The target is UPF0102 protein HMPREF9129_1961 from Peptoniphilaceae.

Target sequence: MNNKEFGDYGEQIVTDYLVSKGCKILDRNYRANGTEIDIICLDKNIIVFVEVKSRRSKKFGNAFEAVDERKIKNIIKTSMNYLIKYDYTHLQVRFDVVEYYSTGEINHIENAFEVV

Starting minibinder sequence: MRRKVSPEEKFALVRRLRRAEGDPAARVRVLREVAEQLADAEGLRLTPEEIDEAGAKLLNAYVDLMFSGEPLDEEASARILGGLLDLAELRARR

This is the structural model for those sequences.
């Protein structure tokens, strides 16, 4: 499985995982401002912007653990664009990272970063 | 020549954004409201979609400030607001 196929597979697995936890999927691969948000979902009254990281093993976790500051900034801009566009400005907001490993393991990091 | 951002406008933006600290949705609402208020003050008749677009521009400037390490003060507020006043002046001349 090449890297693109692995990433697409992982994103689908994470989508199914979020649904299994009771989240409602609002959008996938939403693009604005040159940045893409992988999954946007509702967890009750919280709108959650999810970054999916597909990893082949835990040994590479340190190389991929930190979300690049530039990417965090762009995700925040794109997410706020989404809130305005779809009038979700009255919901609580959360930013999550969900890691998918080729072993099938999922690591869900809630509130992985915040807008201060 | 466009008007300068008043001290009251700068202070009000700083105060409102600080009150929305830790609440990203509230900050979005503040910036959208500010865009609408400035458009009204400049005599612009913007569609709801244009108001959303203006709010998004203020929000982008605010996010850039947050990642710059600069404090949210009146000087930063003037830069955020100045971008929208520049747009309003250009539209008013047409």
């Amino acid at each position: 499985m090449n890297n693109k196929e692995f990433g697409d597979y992982g994103e689908q697995i994470v989508t199914d995982y979020l649904v299994s936890k009771g989240c409602k999927i609002l959008d996938r691969n939403y693009r604005a401002n040159g940045t893409e948000i992988d999954i946007i979902c509702l967890d009750k009254n919280i709108i959650v912007f999810v970054e999916v990281k597909s990893r082949r093993s835990k040994k590479f976790g340190n190389a991929f653990e930190a979300v690049d500051e530039r990417k965090i900034k762009n995700i925040i801009k794109t997410s706020m664009n989404y809130l305005i566009k779809y009038d979700y400005t009255h919901l609580q907001v959360r930013f999550d990272v969900v890691e998918y490993y080729s072993t099938g393991e999922i690591n869900h990091i809630e509130n992985a970063f915040e807008v201060v | 020549m466009r008007r300068k951002v008043s001290p009251e406008e700068k202070f009000a933006l700083v105060r409102r954004l600080r009150r929305a600290e830790g609440d990203p949705a509230a900050r979005v609402r503040v910036l959208r409201e500010v865009a609408e208020q400035l458009a009204d003050a400049e005599g612009l008749r913007l569609t709801p979609e244009e108001i959303d677009e203006a709010g998004a521009k203020l929000l982008n400037a605010y996010v850039d400030l947050m990642f710059s390490g600069e404090p949210l003060d009146e000087e930063a507020s003037a830069r955020i607001l100045g971008g929208l006043l520049d747009l309003a002046e250009l539209r008013a001349r047409r």

All structures and effects here are computed rather than measured, with each outcome drawn from comparing predicted interfaces.

Would R27I+L90I hurt how this binder sticks to the target? The starting design, our first reference, cannot be placed reliably on the target, so its contacts are unknown.

Result: No, it is predicted to help greatly, and this mutant becomes the reference. In binder helix 2, I27 rests against target M80, while I90 in helix 5 makes no lasting contact. Isoleucine plausibly suits the nonpolar methionine better than arginine does, though neither edit is tested alone.

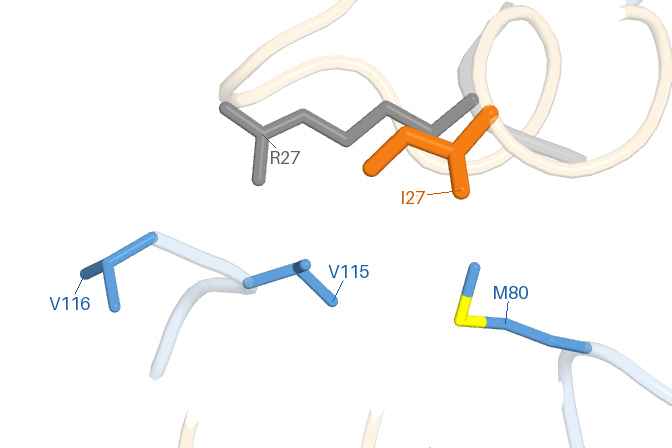
R27I beside target M80, V115 and V116, with the old side chain gray, the new one orange and target residues blue. In every panel, a dashed line is a polar contact in that particular model; the text follows the consensus of the predictions, so the two can differ.

What is the impact of V28Y+R32N on binding strength? In helix 2, V28 lies against target M80, L83 and I84, and R32 forms a salt bridge with target D87 and a hydrogen bond to T89.

Result: Predicted binding strength falls sharply, and no reliable pose remains. Tyrosine may be too bulky for the valine's place, and neutral asparagine cannot keep the salt bridge.

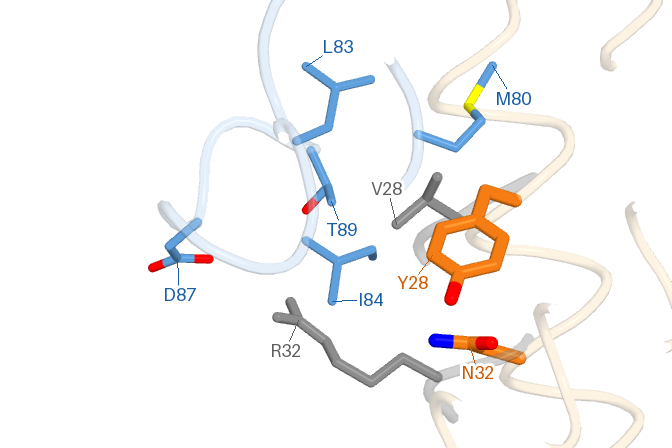
V28Y+R32N with target M80, L83, I84, D87 and T89.

Is A56S+L59R predicted to improve on the reference? In helix 3, A56 grazes target N81 and I84, and L59 sits against target M80 and N81.

Result: No, it is a large step backward, with no dependable placement. A charge pushed against target M80 could be responsible, although the two edits are not separated here.

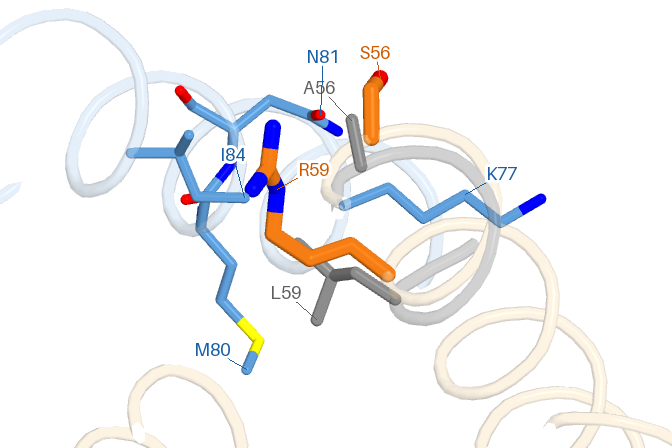
A56S+L59R laid onto the earlier design's pose, with target K77, M80, N81 and I84.

What happens to binding with G22W+F67A? Binder loop residue G22 brushes target V115 and V116, while F67 in helix 3 nestles against target E69, I72, K73 and I76.

Result: Modelled binding gets much weaker, and the pose becomes uncertain. Losing the aromatic ring probably costs packing, and tryptophan may crowd the loop.

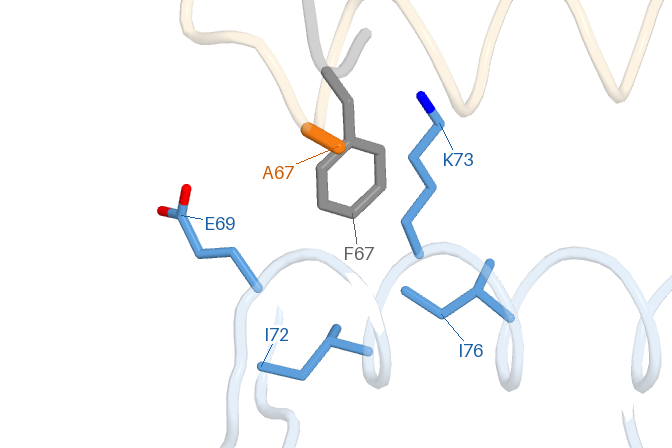
F67A with target E69, I72, K73 and I76.

Would R29L+D64W hurt binding? R29 in helix 2 touches target T89 and H90 and hydrogen-bonds to the T89 backbone. D64 in helix 3 forms salt bridges with target K73 and K77.

Result: Yes, it is predicted to hurt badly, leaving no trustworthy pose. Neither replacement can reproduce the charged side chain's interactions, which may explain the loss.

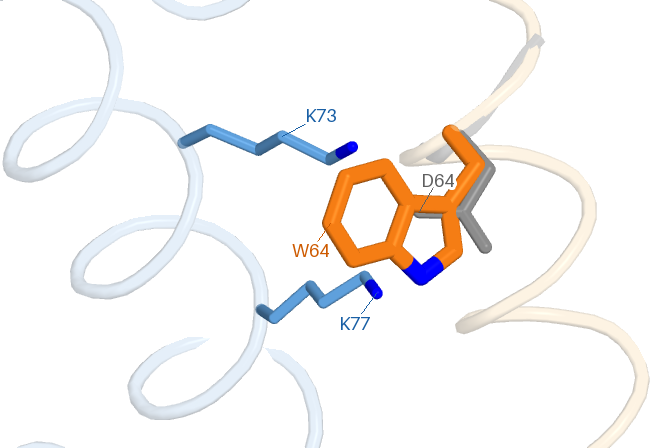
D64W laid onto the earlier design's pose, with target K73 and K77.

How does I27R+N60D affect binding strength? Binder I27 contacts target M80, and N60 in helix 3 hydrogen-bonds to target N81.

Result: Computed binding strength decreases greatly. R27 hydrogen-bonds to the backbone of target V116, and D60 only skims target K77. Binder V28 gains contact with target T89, but binder L59 loses target N81. The new contacts apparently cannot make up for those lost at M80 and N81.

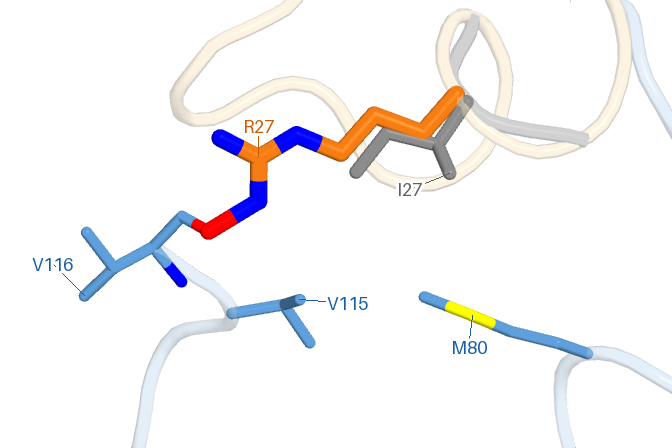
I27R with target M80, V115 and V116.

Should R29T+D64M be an improvement on the reference? Binder R29 meets target H90 and T89, hydrogen-bonding to the latter's backbone, and binder D64 pairs with target K73 and K77.

Result: No, it is predicted to be far worse, and the binder has no settled placement. Threonine may be too short to reach the backbone, and uncharged methionine cannot form salt bridges with the lysines. Either loss could be to blame.

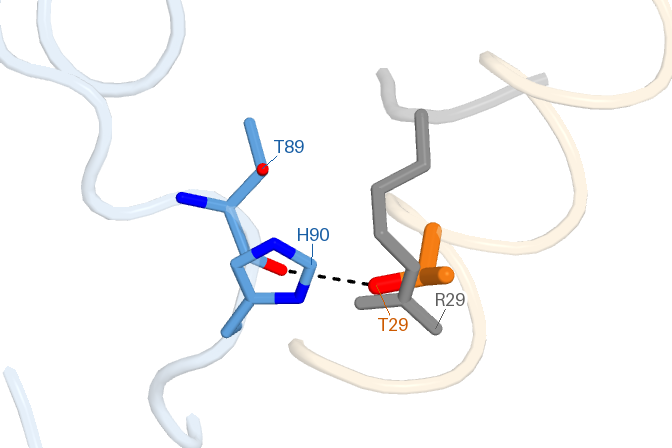
R29T with target T89 and H90.

What happens if we go with G55S? G55 in helix 3 makes only glancing contact with target I84.

Result: Predicted binding improves, and this mutant becomes the reference. S55 now presses against I84, as does binder L59, and binder V28 reaches target T89. A small side chain probably fills spare room, and may steady the helix better than glycine.

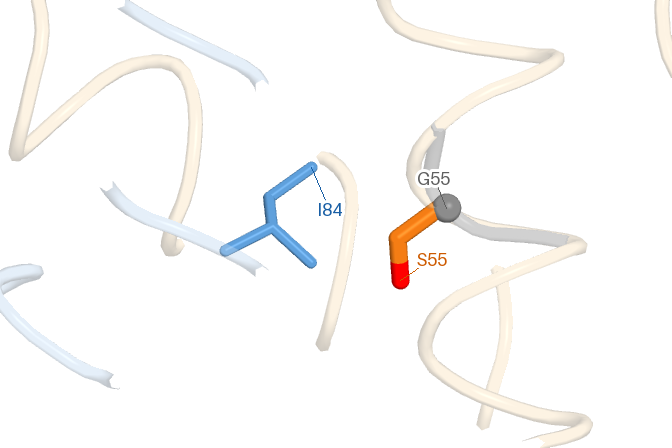
G55S with target I84.

Would A56S+S77A weaken the binder's hold? Binder A56 lightly touches target N81 and I84, while binder S77 in helix 4 has no consistent target contact.

Result: No, it is expected to help, and both edits join the reference. S56 forms a hydrogen bond with target N81, a plausible benefit. Binder A77 stays off the interface but could contribute by favoring its helix. In hindsight, L59R looks the likelier problem in A56S+L59R.

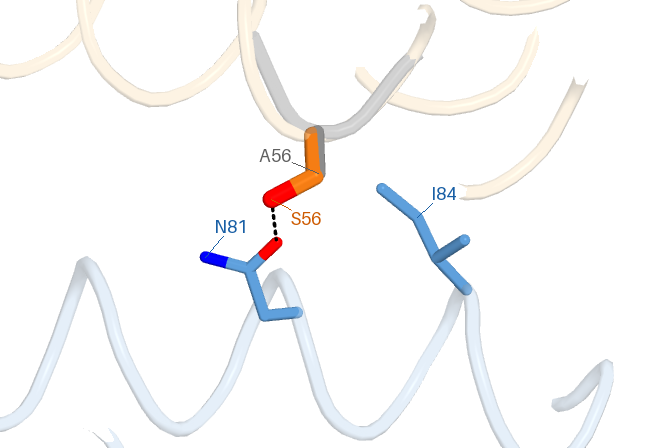
A56S with target N81 and I84.

What is the impact of D52V+F67S? In helix 3, D52 leans on target I84, and F67 covers target E69, I72, K73 and I76.

Result: Predicted binding strength drops steeply. V52 still meets I84, but S67 keeps only K73, and binder M66 loses target V115. The missing ring is the likelier cause, consistent with the F67A mutant, though both carry a second edit.

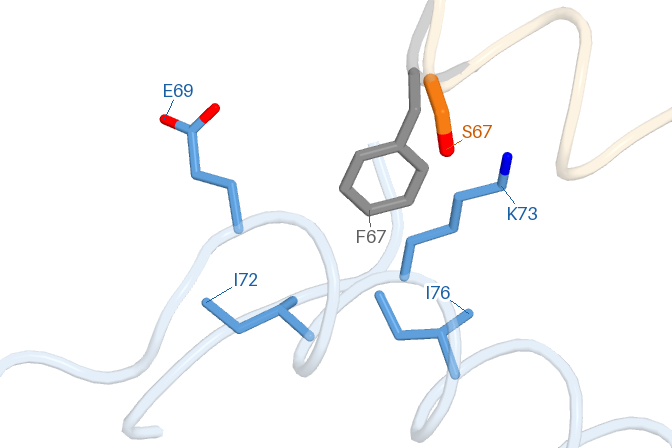
F67S with target E69, I72, K73 and I76.

Is E21R+M66G predicted to beat the reference? Binder loop residue E21 rests on target V116, and M66 in helix 3 on target V115.

Result: No, the two are roughly equal, so the reference stays. R21 has no stable contact, G66 just brushes V116, and binder F67 gains packing there. The original contacts near the target's C terminus seem dispensable, or the new packing compensates.

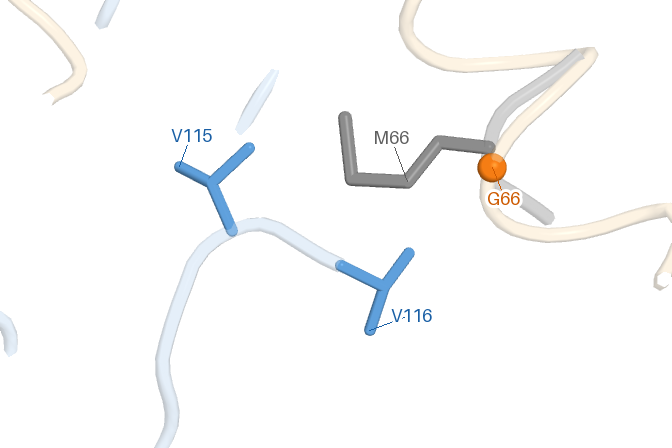
M66G with target V115 and V116.

What happens to binding with R29E+V63A? Binder R29 lies against target T89 and hydrogen-bonds to its backbone, while V63 in helix 3 contacts target K77.

Result: Modelled binding gets far weaker. E29 hydrogen-bonds to T89 and A63 still meets K77, but binder N60 loses target K77 and N81, and binder D64 loses its salt bridge to target K73. Either edit may shift how helix 3 sits, disturbing these polar contacts.

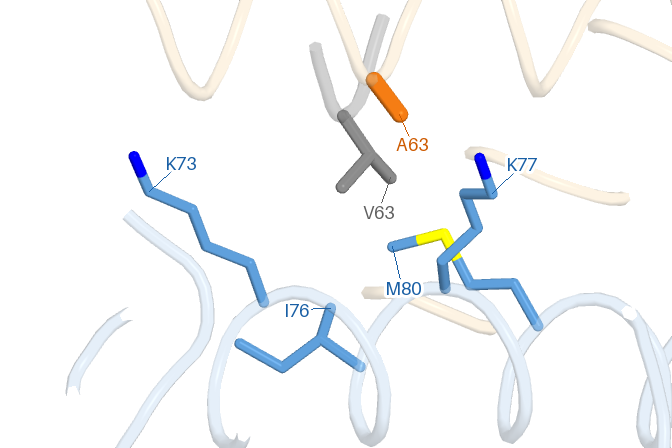
V63A with target K73, I76, K77 and M80.

Would M66K hurt binding? In the reference, binder M66 touches target V115.

Result: No real effect is predicted, and the edit is not kept. K66 lies along target V116 and hydrogen-bonds to its backbone, apparently an even trade.

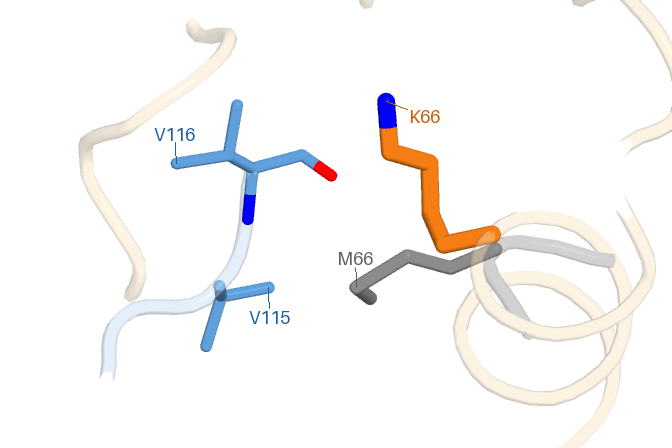
M66K with target V115 and V116.

How does A12E+M66K affect binding strength? A12 in helix 1 has no regular contact with the target, and binder M66 meets target V115.

Result: Computed binding strength is essentially unaffected, and the reference stands. K66 makes the same contacts with target V116 as before. E12 remains off the interface, which probably explains why its charge is tolerated.

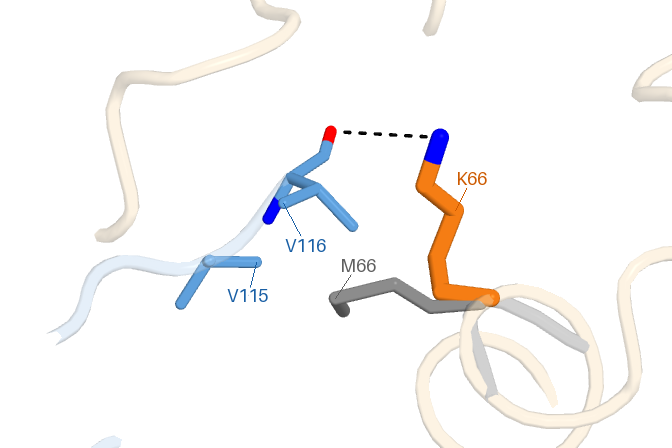
M66K in the double mutant, with target V115 and V116.

Is N60W+F67S expected to improve on the reference? Binder N60 rests against target K77 and hydrogen-bonds to target N81, while binder F67 spans target E69, I72, K73 and I76.

Result: No, it is predicted to be a big step backward. W60 touches target N33, K77 and N81 but lacks the hydrogen bond, and S67 again keeps only K73. Binder L59 also loses target I84, and binder M66 loses target V115. The tryptophan's packing seems unable to offset these losses.

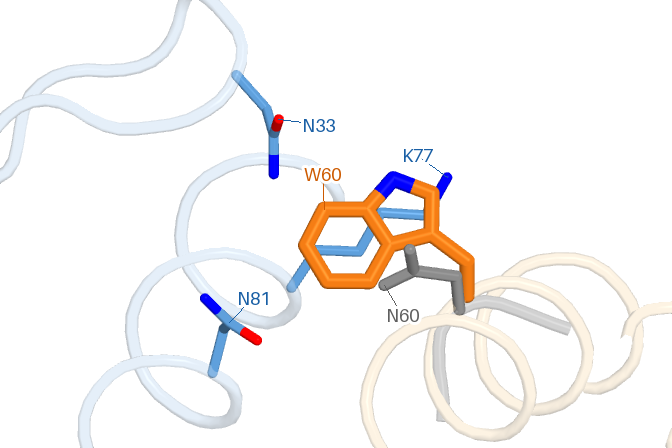
N60W with target N33, K77 and N81.

What happens if we go with G22I? G22, in the binder loop before helix 2, grazes target V115 and V116.

Result: Predicted binding gets weaker. I22 packs against V116, so the contacts do not explain the decline. The loop may need glycine's flexibility or small size, which would also fit the G22W mutant.

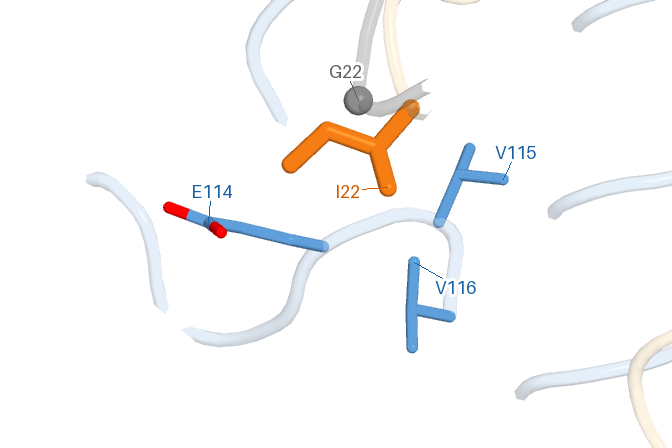
G22I with target E114, V115 and V116.

The best design overall carries R27I+G55S+A56S+S77A+L90I. It ranks far above the start and has a confidently predicted interface.

Final sequence: MRRKVSPEEKFALVRRLRRAEGDPAAIVRVLREVAEQLADAEGLRLTPEEIDEASSKLLNAYVDLMFSGEPLDEEAAARILGGLLDLAEIRARR

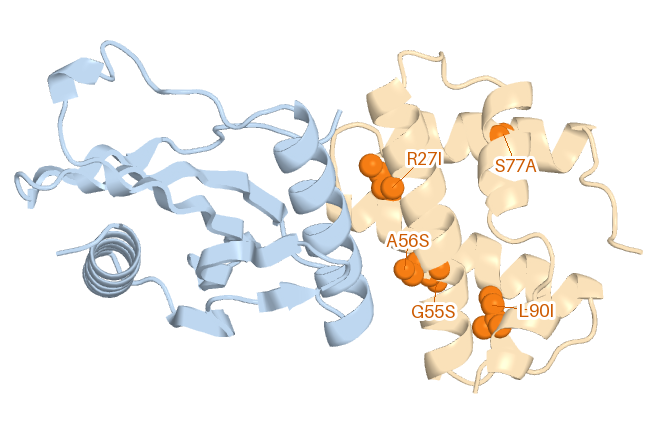
The whole final complex, with the target pale blue, the binder pale orange and side chains that differ from the start as orange spheres.

The predictions favor a binder whose helices 2 and 3 cover the target's nonpolar M80 and I84. Aliphatic side chains at binder positions 27, 28 and 59 suit this patch, and serine does better than glycine at 55. Binder F67 supplies a large ring for a second patch around target I72 and I76, with binder V63 against target K77 nearby.

Around these patches, the favored design matches polar partners. Binder S56 and N60 hydrogen-bond to target N81, acidic D64 pairs with target K73 and K77, basic R32 pairs with target D87, and R29 reaches the backbone of target T89. Most of these positions change only in double mutants, so their individual importance is inferred.

Binder positions 12, 21 and 66 tolerate the replacements tried. The predictions argue against charge at 27 or 59, bulk at 22 or 28, a small residue at 67, and giving up the salt bridges.